# A helical minibinder against Prevotellaceae dephospho-CoA kinase

A single tryptophan marks one end of a long, largely helical site on the target, a sequence from Prevotellaceae dephospho-CoA kinase that may represent only one domain. Structures and binding outcomes here are computed rather than measured, with each outcome based on scoring a predicted interface.

Target: MSYSQTAQLELMNAAANVTSQADLDALRLTLSLFFADLAQRAIDRMWDEGTFNQAKLDELRGQHLRTPYRTI

Starting design: MLEEMQEIVEFNKQNIKELRYLSKNPKLRKQAYKILKKMLKGLEMLLLIAKNMEVEEEDKEALKSIIKAFEAQIKEVKEMIKEIEEAEQ

Backbone model:
């Protein structure tokens, strides 16, 4: 069973305890935050791997008035 | 990396849909707002990364598509943030 299939099963089982609209909306908010954080962790990894950090991005912004740097 | 960017496009698509629903609830609107602000910062970082990527010829169309998706999501998230800010004023 894949991680995705396992997560789907676990969420379905946990969701059996959600019995009110207020609790459902709280769950939706929690999942929204989880996926926003998941995306940010992937973004941070991309920055680290490509040496993109705030200082590097500021440097690139200063150079962006022309063609971006290229791989030859 | 393009695959990871596409996965983020899909996560954001679903997340934007949920946050649009949640932001209409006054009890949850403040929390939805905080998440939207976080997403906007991340999307702007992603757009800068994508626009500065060098890719092989075979991947150029996929990269263009991903950039357009990020730009559309930035626009949509900014609109939602503006709506919440106006409702809270």
């Amino acid at each position: 069973m894949s991680y995705s299939q396992t997560a789907q099963l676990e969420l379905m089982n946990a969701a059996a305890n959600v019995t009110s609209q207020a609790d459902l909306d709280a769950l939706r908010l929690t999942l929204s935050l989880f996926f926003a954080d998941l995306a940010q962790r992937a973004i941070d990894r991309m920055w680290d791997e490509g040496t993109f950090n705030q200082a590097k991005l500021d440097e690139l912004r200063g150079q962006h008035l022309r063609t971006p740097y290229r791989t030859i | 990396m393009l695959e990871e960017m596409q996965e983020i496009v899909e996560f954001n698509k679903q997340n934007i849909k949920e946050l649009r629903y949640l932001s209409k609830n006054p009890k949850l609107r403040k929390q939805a707002y905080k998440i939207l602000k976080k997403m906007l910062k991340g999307l702007e970082m992603l757009l800068l990364i994508a626009k500065n990527m060098e890719v092989e010829e075979e991947d150029k169309e996929a990269l263009k598509s991903i950039i357009k998706a990020f730009e559309a999501q930035i626009k949509e998230v900014k609109e939602m943030i503006k709506e919440i800010e106006e409702a809270e004023q």

The 89-residue binder meets the target through two helices. Each mutant is built on, and compared with, the working design, meaning the best so far. All substitutions are in the binder.

## Around target Ile43 and Met46

The first mutant combines p.Glu7Gln in helix 1 with p.Leu46Val in helix 2, and predicted binding is improved. Position 7 has no stable target contact before or after. Valine packs against target Ile43 as leucine does, and binder Ile8 now reaches Ile43 too. A smaller side chain may let the helices settle closer, but the two effects cannot be separated. Both substitutions enter the working design.

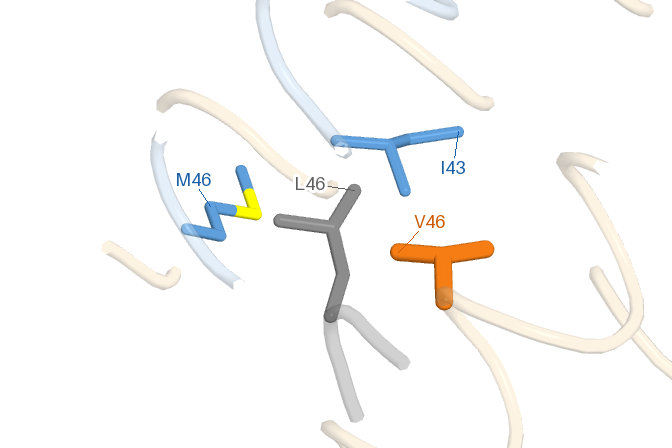
Position 46 in p.Leu46Val beside target Ile43 and Met46, with the old side chain gray, the new one orange and target residues blue. In every panel, a dashed line is a polar contact in that particular model; only those that persist from model to model count as bonds in the text.

With p.Glu4Pro and p.Met39Phe, computed binding goes down sharply. In the working design, Glu4 forms a salt bridge with target Arg45 and rests on target Met46, while Met39 only grazes target Ala36. The mutant cannot be placed reliably on the target, so its contacts are unknown. Proline could disturb helix 1 and phenylalanine could crowd the interface; either or both may be responsible.

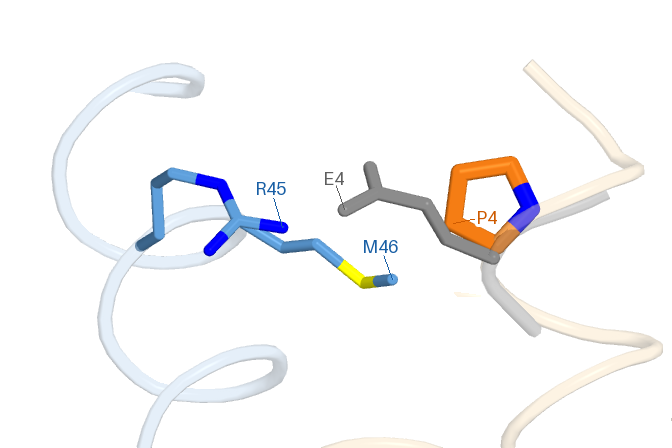
The p.Glu4Pro substitution near target Arg45 and Met46, with the mutant laid onto the earlier pose.

## Along helix 2

Predicted binding is unchanged by p.Asn52Leu. Asparagine has no lasting partner, whereas leucine lies against target Phe52, Lys56, Leu57 and Leu60, and binder Leu48 also picks up Leu60. Leucine suits this mostly nonpolar patch, yet the added packing brings no evident advantage, and asparagine stays.

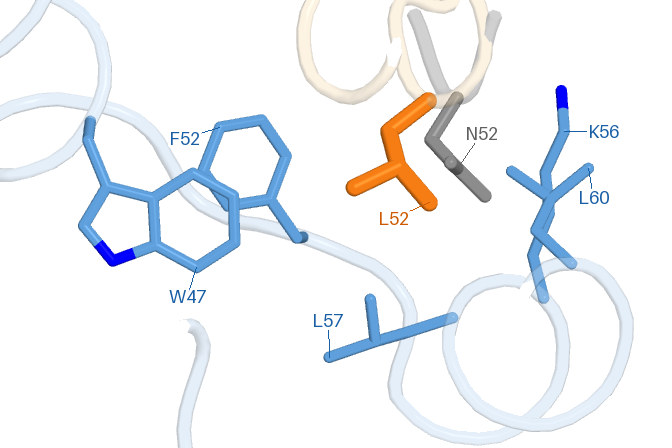
The p.Asn52Leu substitution among target Phe52, Lys56, Leu57 and Leu60.

Near the start of the helix, p.Gln31Ala scores about the same as the working design. Both side chains touch target Leu29, which suggests that the glutamine amide contributes little.

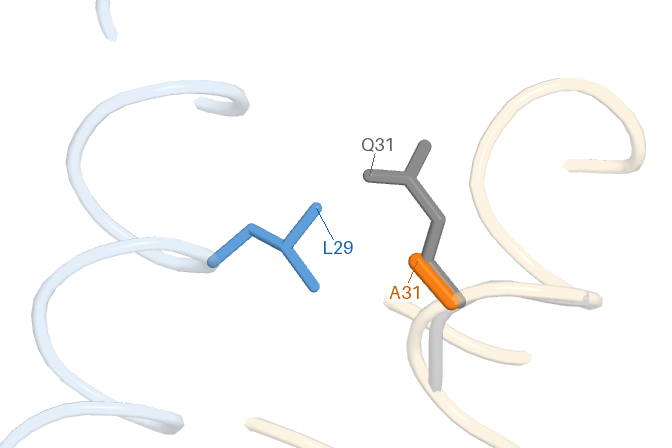
The p.Gln31Ala substitution next to target Leu29.

The modelled interaction gets weaker when p.Ile49Tyr is paired with p.Lys51Glu. Tyrosine keeps isoleucine's contacts with target Met46 and Trp47, and position 51 has no persistent partner in either form. The contacts do not explain the loss, which could reflect the ring's bulk or the charge reversal.

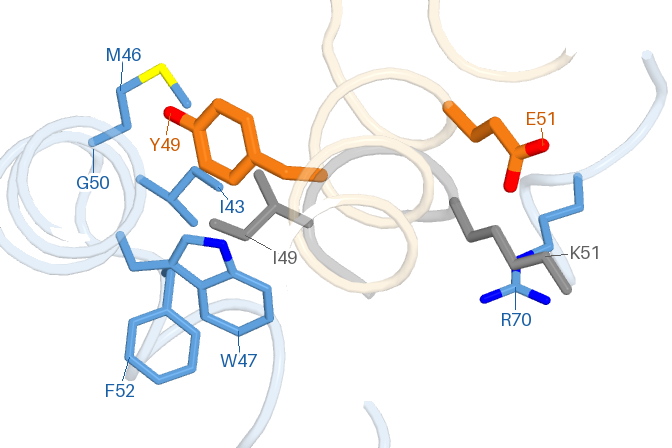
The p.Ile49Tyr and p.Lys51Glu pair, with target residues including Met46, Trp47 and Phe52.

Computed binding goes up with p.Gly42Asp. Glycine scarcely reaches target Gln40 and Ile43, whereas aspartate packs against Ile43, and the pose shifts. Binder Gln7 gains a hydrogen bond to target Arg45, and Gln14 meets target Phe35. Binder Glu4 loses its salt bridge to Arg45 and sits near the like-charged target Glu49, while Phe11 and Leu19 lose packing on target Phe35 and Ser32, respectively.

Aspartate is an unusual partner for isoleucine, so the benefit may come from a short side chain filling space and reseating the binder, rather than from its charge. Asp42 is carried forward.

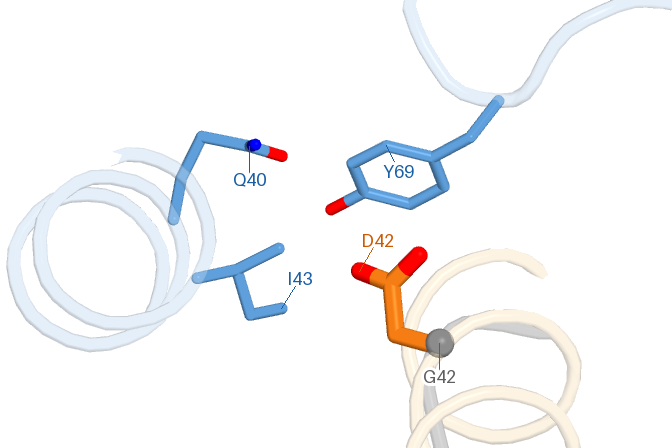
The p.Gly42Asp substitution beside target Gln40 and Ile43, with the old binder laid onto the new pose.

The p.Ile49Thr mutant leaves predicted binding essentially level. Isoleucine, now against target Met46 and Phe52, gives way to a threonine that touches target Trp47. A smaller branched residue appears acceptable here, but is not adopted.

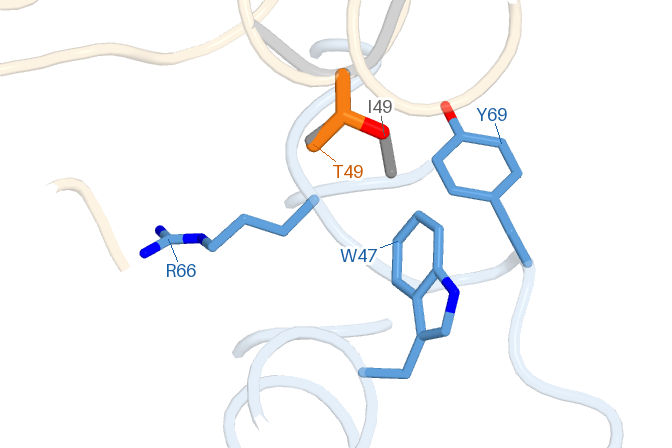
The p.Ile49Thr substitution near target Trp47.

The p.Asp42Tyr mutant is far inferior by the score. Tyrosine extends the contact from target Ile43 alone to Ala36, Ala39 and Gln40 as well. Binder Glu4 regains its salt bridge, and Leu19 and Ile35 gain packing, but Gln7 loses its hydrogen bond to target Arg45 and Ile8 leaves target Ala42. The ring probably takes up too much room between the helices, undoing part of the arrangement seen with aspartate.

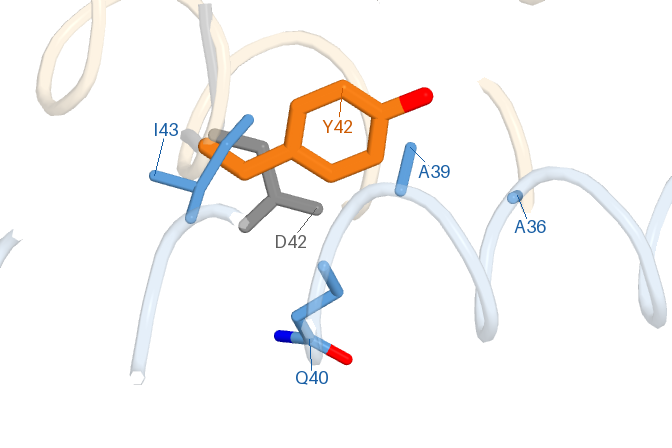
The p.Asp42Tyr substitution against target Ala36, Ala39, Gln40 and Ile43.

Reversing a charge with p.Lys41Glu makes no appreciable difference to computed binding. Neither residue holds a target contact, although binder Leu48 gains one with target Leu57. Lysine is retained.

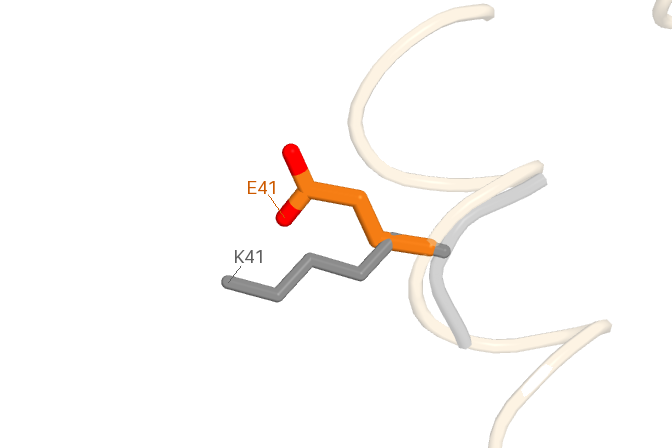
The p.Lys41Glu substitution, with no target residue close enough to be drawn.

## The two ends and the outer rim

Predicted binding is greatly reduced by p.Leu22Asp together with p.Val46His. In helix 1, leucine's packing on target Arg28 and Leu29 is replaced by a hydrogen bond from aspartate to target Ser32. Histidine touches target Ile43, whereas valine by now rests on target Met46.

Binder Ile49 gains target Leu57, but Asn15 loses a hydrogen bond to Ser32, Glu18 leaves that serine, and Tyr21 stops packing on target Asp25. Both substitutions put polar groups on nonpolar surface, a plausible cost that cannot be assigned to either alone.

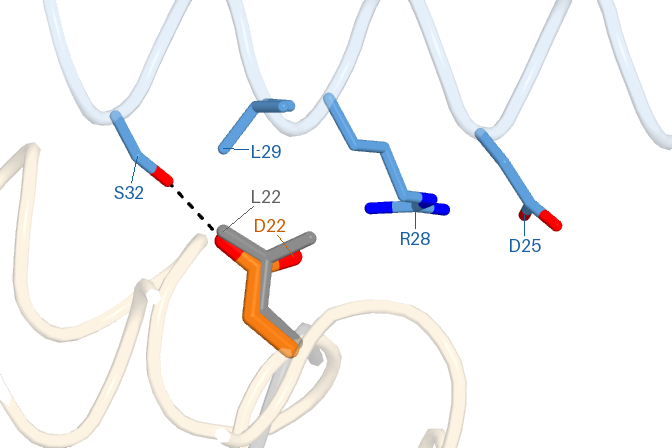
The p.Leu22Asp substitution near target Arg28, Leu29 and Ser32.

Combining p.Met1His and p.Leu48Asp reduces predicted binding. At the N-terminus, histidine keeps the contact with target Met46 and adds a hydrogen bond to target Glu49. Position 48 moves from target Leu60 to Trp47, placing a carboxylate against an aromatic ring.

Binder Glu4 recovers its salt bridge but leaves Met46, Ile8 and Phe11 gain packing, and Gln7 loses its bond to target Arg45. Giving up leucine on a hydrophobic patch may be the cost, although histidine could contribute.

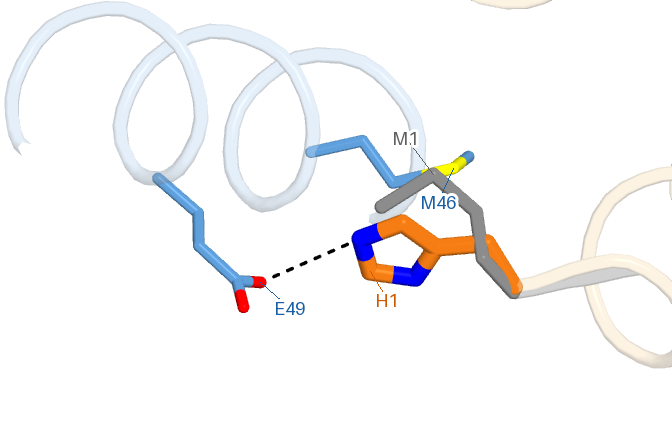
The p.Met1His substitution beside target Met46 and Glu49.

The modelled interaction holds steady with p.Glu44Asn. This helix 2 position makes no regular target contact with either side chain, which probably explains why the charge is dispensable.

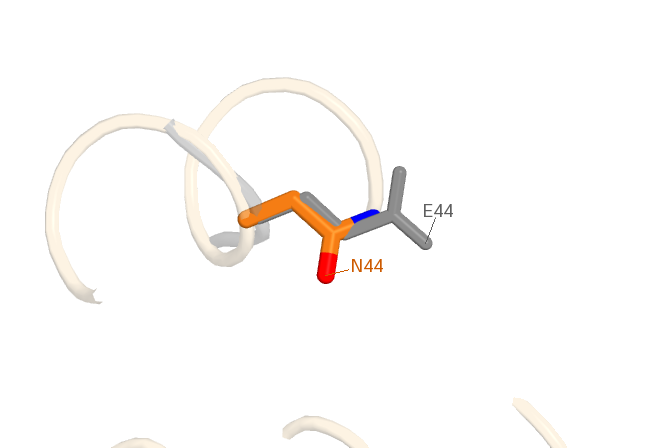
The p.Glu44Asn substitution, with no target residue near enough to appear.

## Target Arg28 to Ala39

Adding a hydroxyl through p.Phe11Tyr leaves computed binding about where it was. Both rings, in helix 1, cover target Leu38 and Ala39, and the hydroxyl finds no hydrogen-bond partner on the target. Phenylalanine remains.

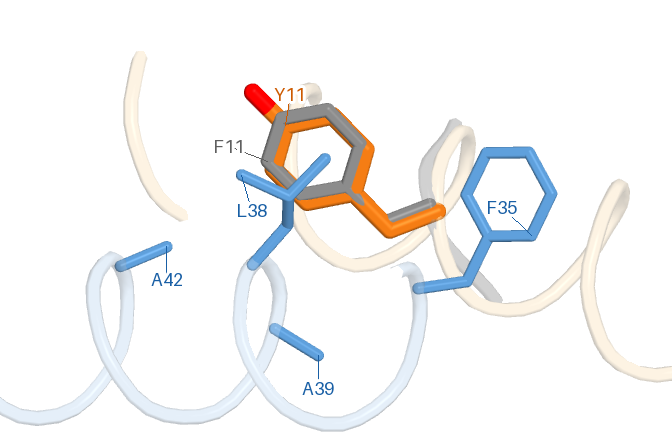
The p.Phe11Tyr substitution over target Phe35, Leu38 and Ala39.

With p.Leu22Tyr alone, the modelled interaction gets much weaker. Tyrosine still packs on target Arg28 and Leu29 and even hydrogen-bonds to their backbone, but binder Glu18 loses its packing on target Leu31 and Ser32. The larger side chain may prop this end of helix 1 away from the target. Together with the aspartate mutant, this suggests a preference for a medium-sized nonpolar residue.

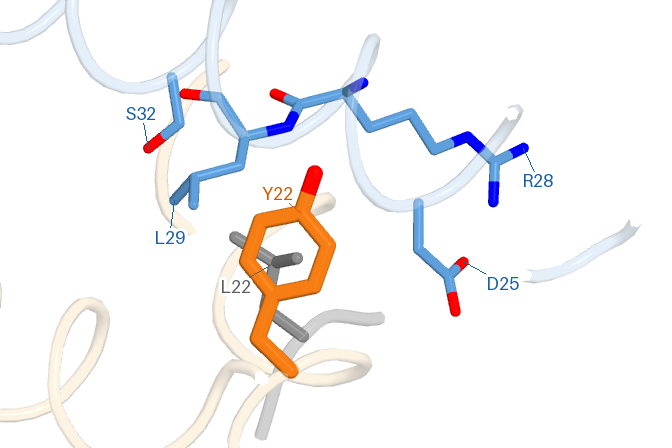
The p.Leu22Tyr substitution against target Arg28 and Leu29.

The p.Glu18Leu mutant is superior by the score. Glutamate forms a salt bridge with target Arg28 and touches target Leu31, Ser32 and Phe35; leucine gives up the salt bridge and packs against all four. Binder Phe11 regains Phe35, while Tyr21 loses its hydrogen bonds to target Gln21 and Asp25 and its packing on the latter.

Leucine likely suits the surface formed by Leu31, Phe35 and the arginine's aliphatic stem better than a carboxylate, which is costly to strip of water. It joins the working design.

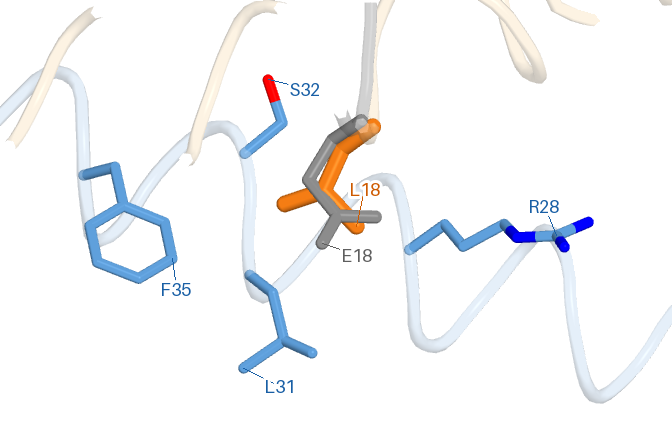
The p.Glu18Leu substitution among target Arg28, Leu31, Ser32 and Phe35.

## Contacts at target Met46 and Ser32

Restoring the original residue with p.Val46Leu has no clear effect on predicted binding. Either side chain packs on target Met46. Valine stays, but it has no evident advantage in this background, so the first mutant's gain cannot safely be credited to it.

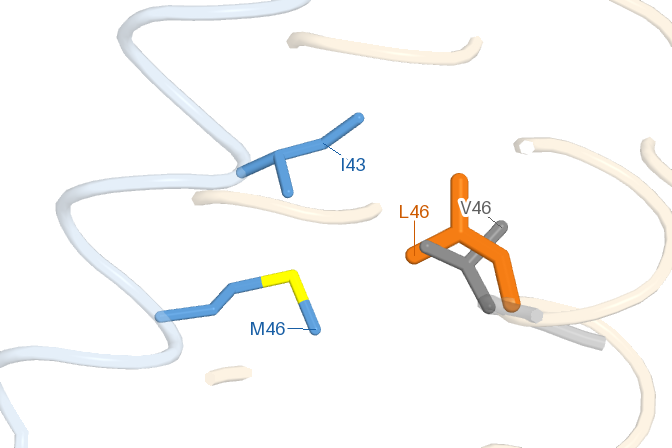
The p.Val46Leu substitution near target Ile43 and Met46.

The p.Leu19Asn mutant is on a par with the working design by the score. Leucine only brushes target Ser32, whereas asparagine hydrogen-bonds to it, and the backbone of binder Met1 gains a bond to target Glu49. These bonds may simply replace bonds to water, and leucine is kept.

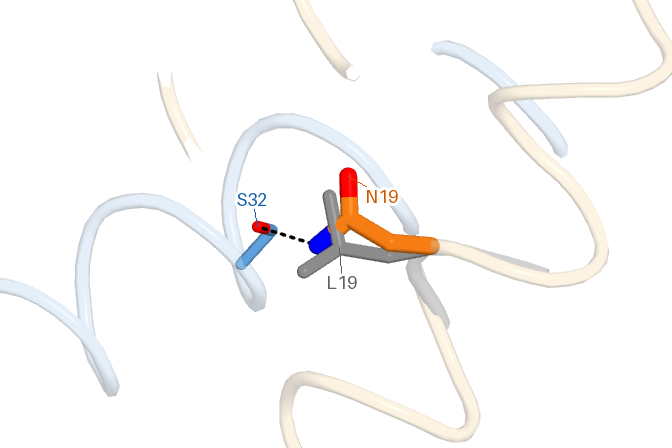
The p.Leu19Asn substitution beside target Ser32.

Computed binding barely moves with p.Asn15Asp and p.Tyr21Trp. Aspartate keeps the hydrogen bond to the target Ser32 side chain and the packing on Ser32 and Phe35. It loses the bond to the serine's backbone, as expected for a side chain without an amide donor. Tryptophan rests on target Arg28 as tyrosine does, and binder Phe11 loses Phe35. Neither substitution is adopted.

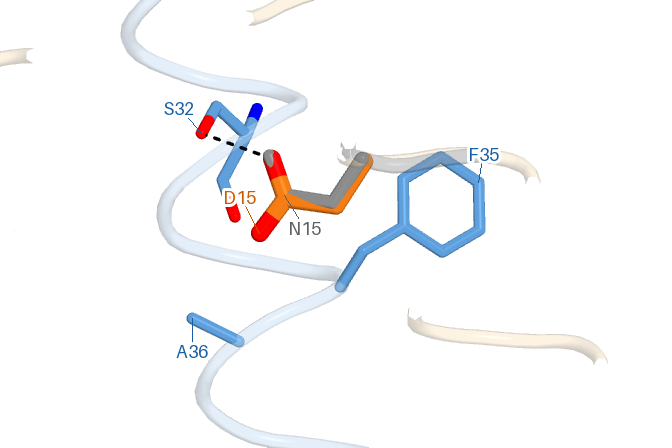
The p.Asn15Asp substitution near target Ser32, Phe35 and Ala36.

## The complete interface

The best design carries p.Glu7Gln, p.Glu18Leu, p.Gly42Asp and p.Leu46Val. Its interface is confidently modelled, and predicted binding is greatly improved over the starting design.

Final design: MLEEMQQIVEFNKQNIKLLRYLSKNPKLRKQAYKILKKMLKDLEMVLLIAKNMEVEEEDKEALKSIIKAFEAQIKEVKEMIKEIEEAEQ

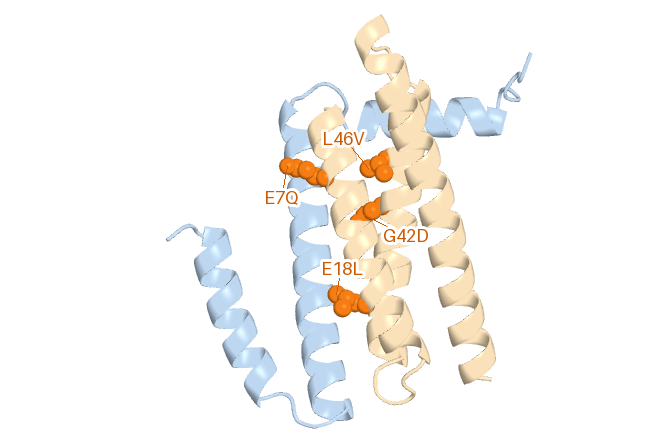
The final complex, with the target pale blue, the binder pale orange and side chains that differ from the start as orange spheres.

Along helix 1, the predictions favor nonpolar cover of the target helix: leucine at binder position 18 against target Leu31 and Phe35, and leucine at 22 against target Arg28 and Leu29. Either phenylalanine or tyrosine serves at 11, over target Leu38 and Ala39. Binder Asn15 and Gln7 supply hydrogen bonds to target Ser32 and Arg45, respectively, although neither is tested alone.

In helix 2, they favor a short side chain at 42 against target Ile43, where aspartate outscores both glycine and tyrosine. Valine or leucine suits position 46, and isoleucine or threonine suits 49. Binder Met45 and Leu48 cover the hydrophobic end of the site, around target Trp47, Leu57 and Leu60. Positions 19, 31, 41, 44 and 52 tolerate the substitutions tried.

The predictions argue most clearly against tyrosine at 22 or 42. Paired substitutions also cast doubt on proline at 4, large rings at 39 or 49, and polar residues at 22, 46 or 48. On this target, a well-fitting side chain appears to matter more than an extra contact or a preserved salt bridge.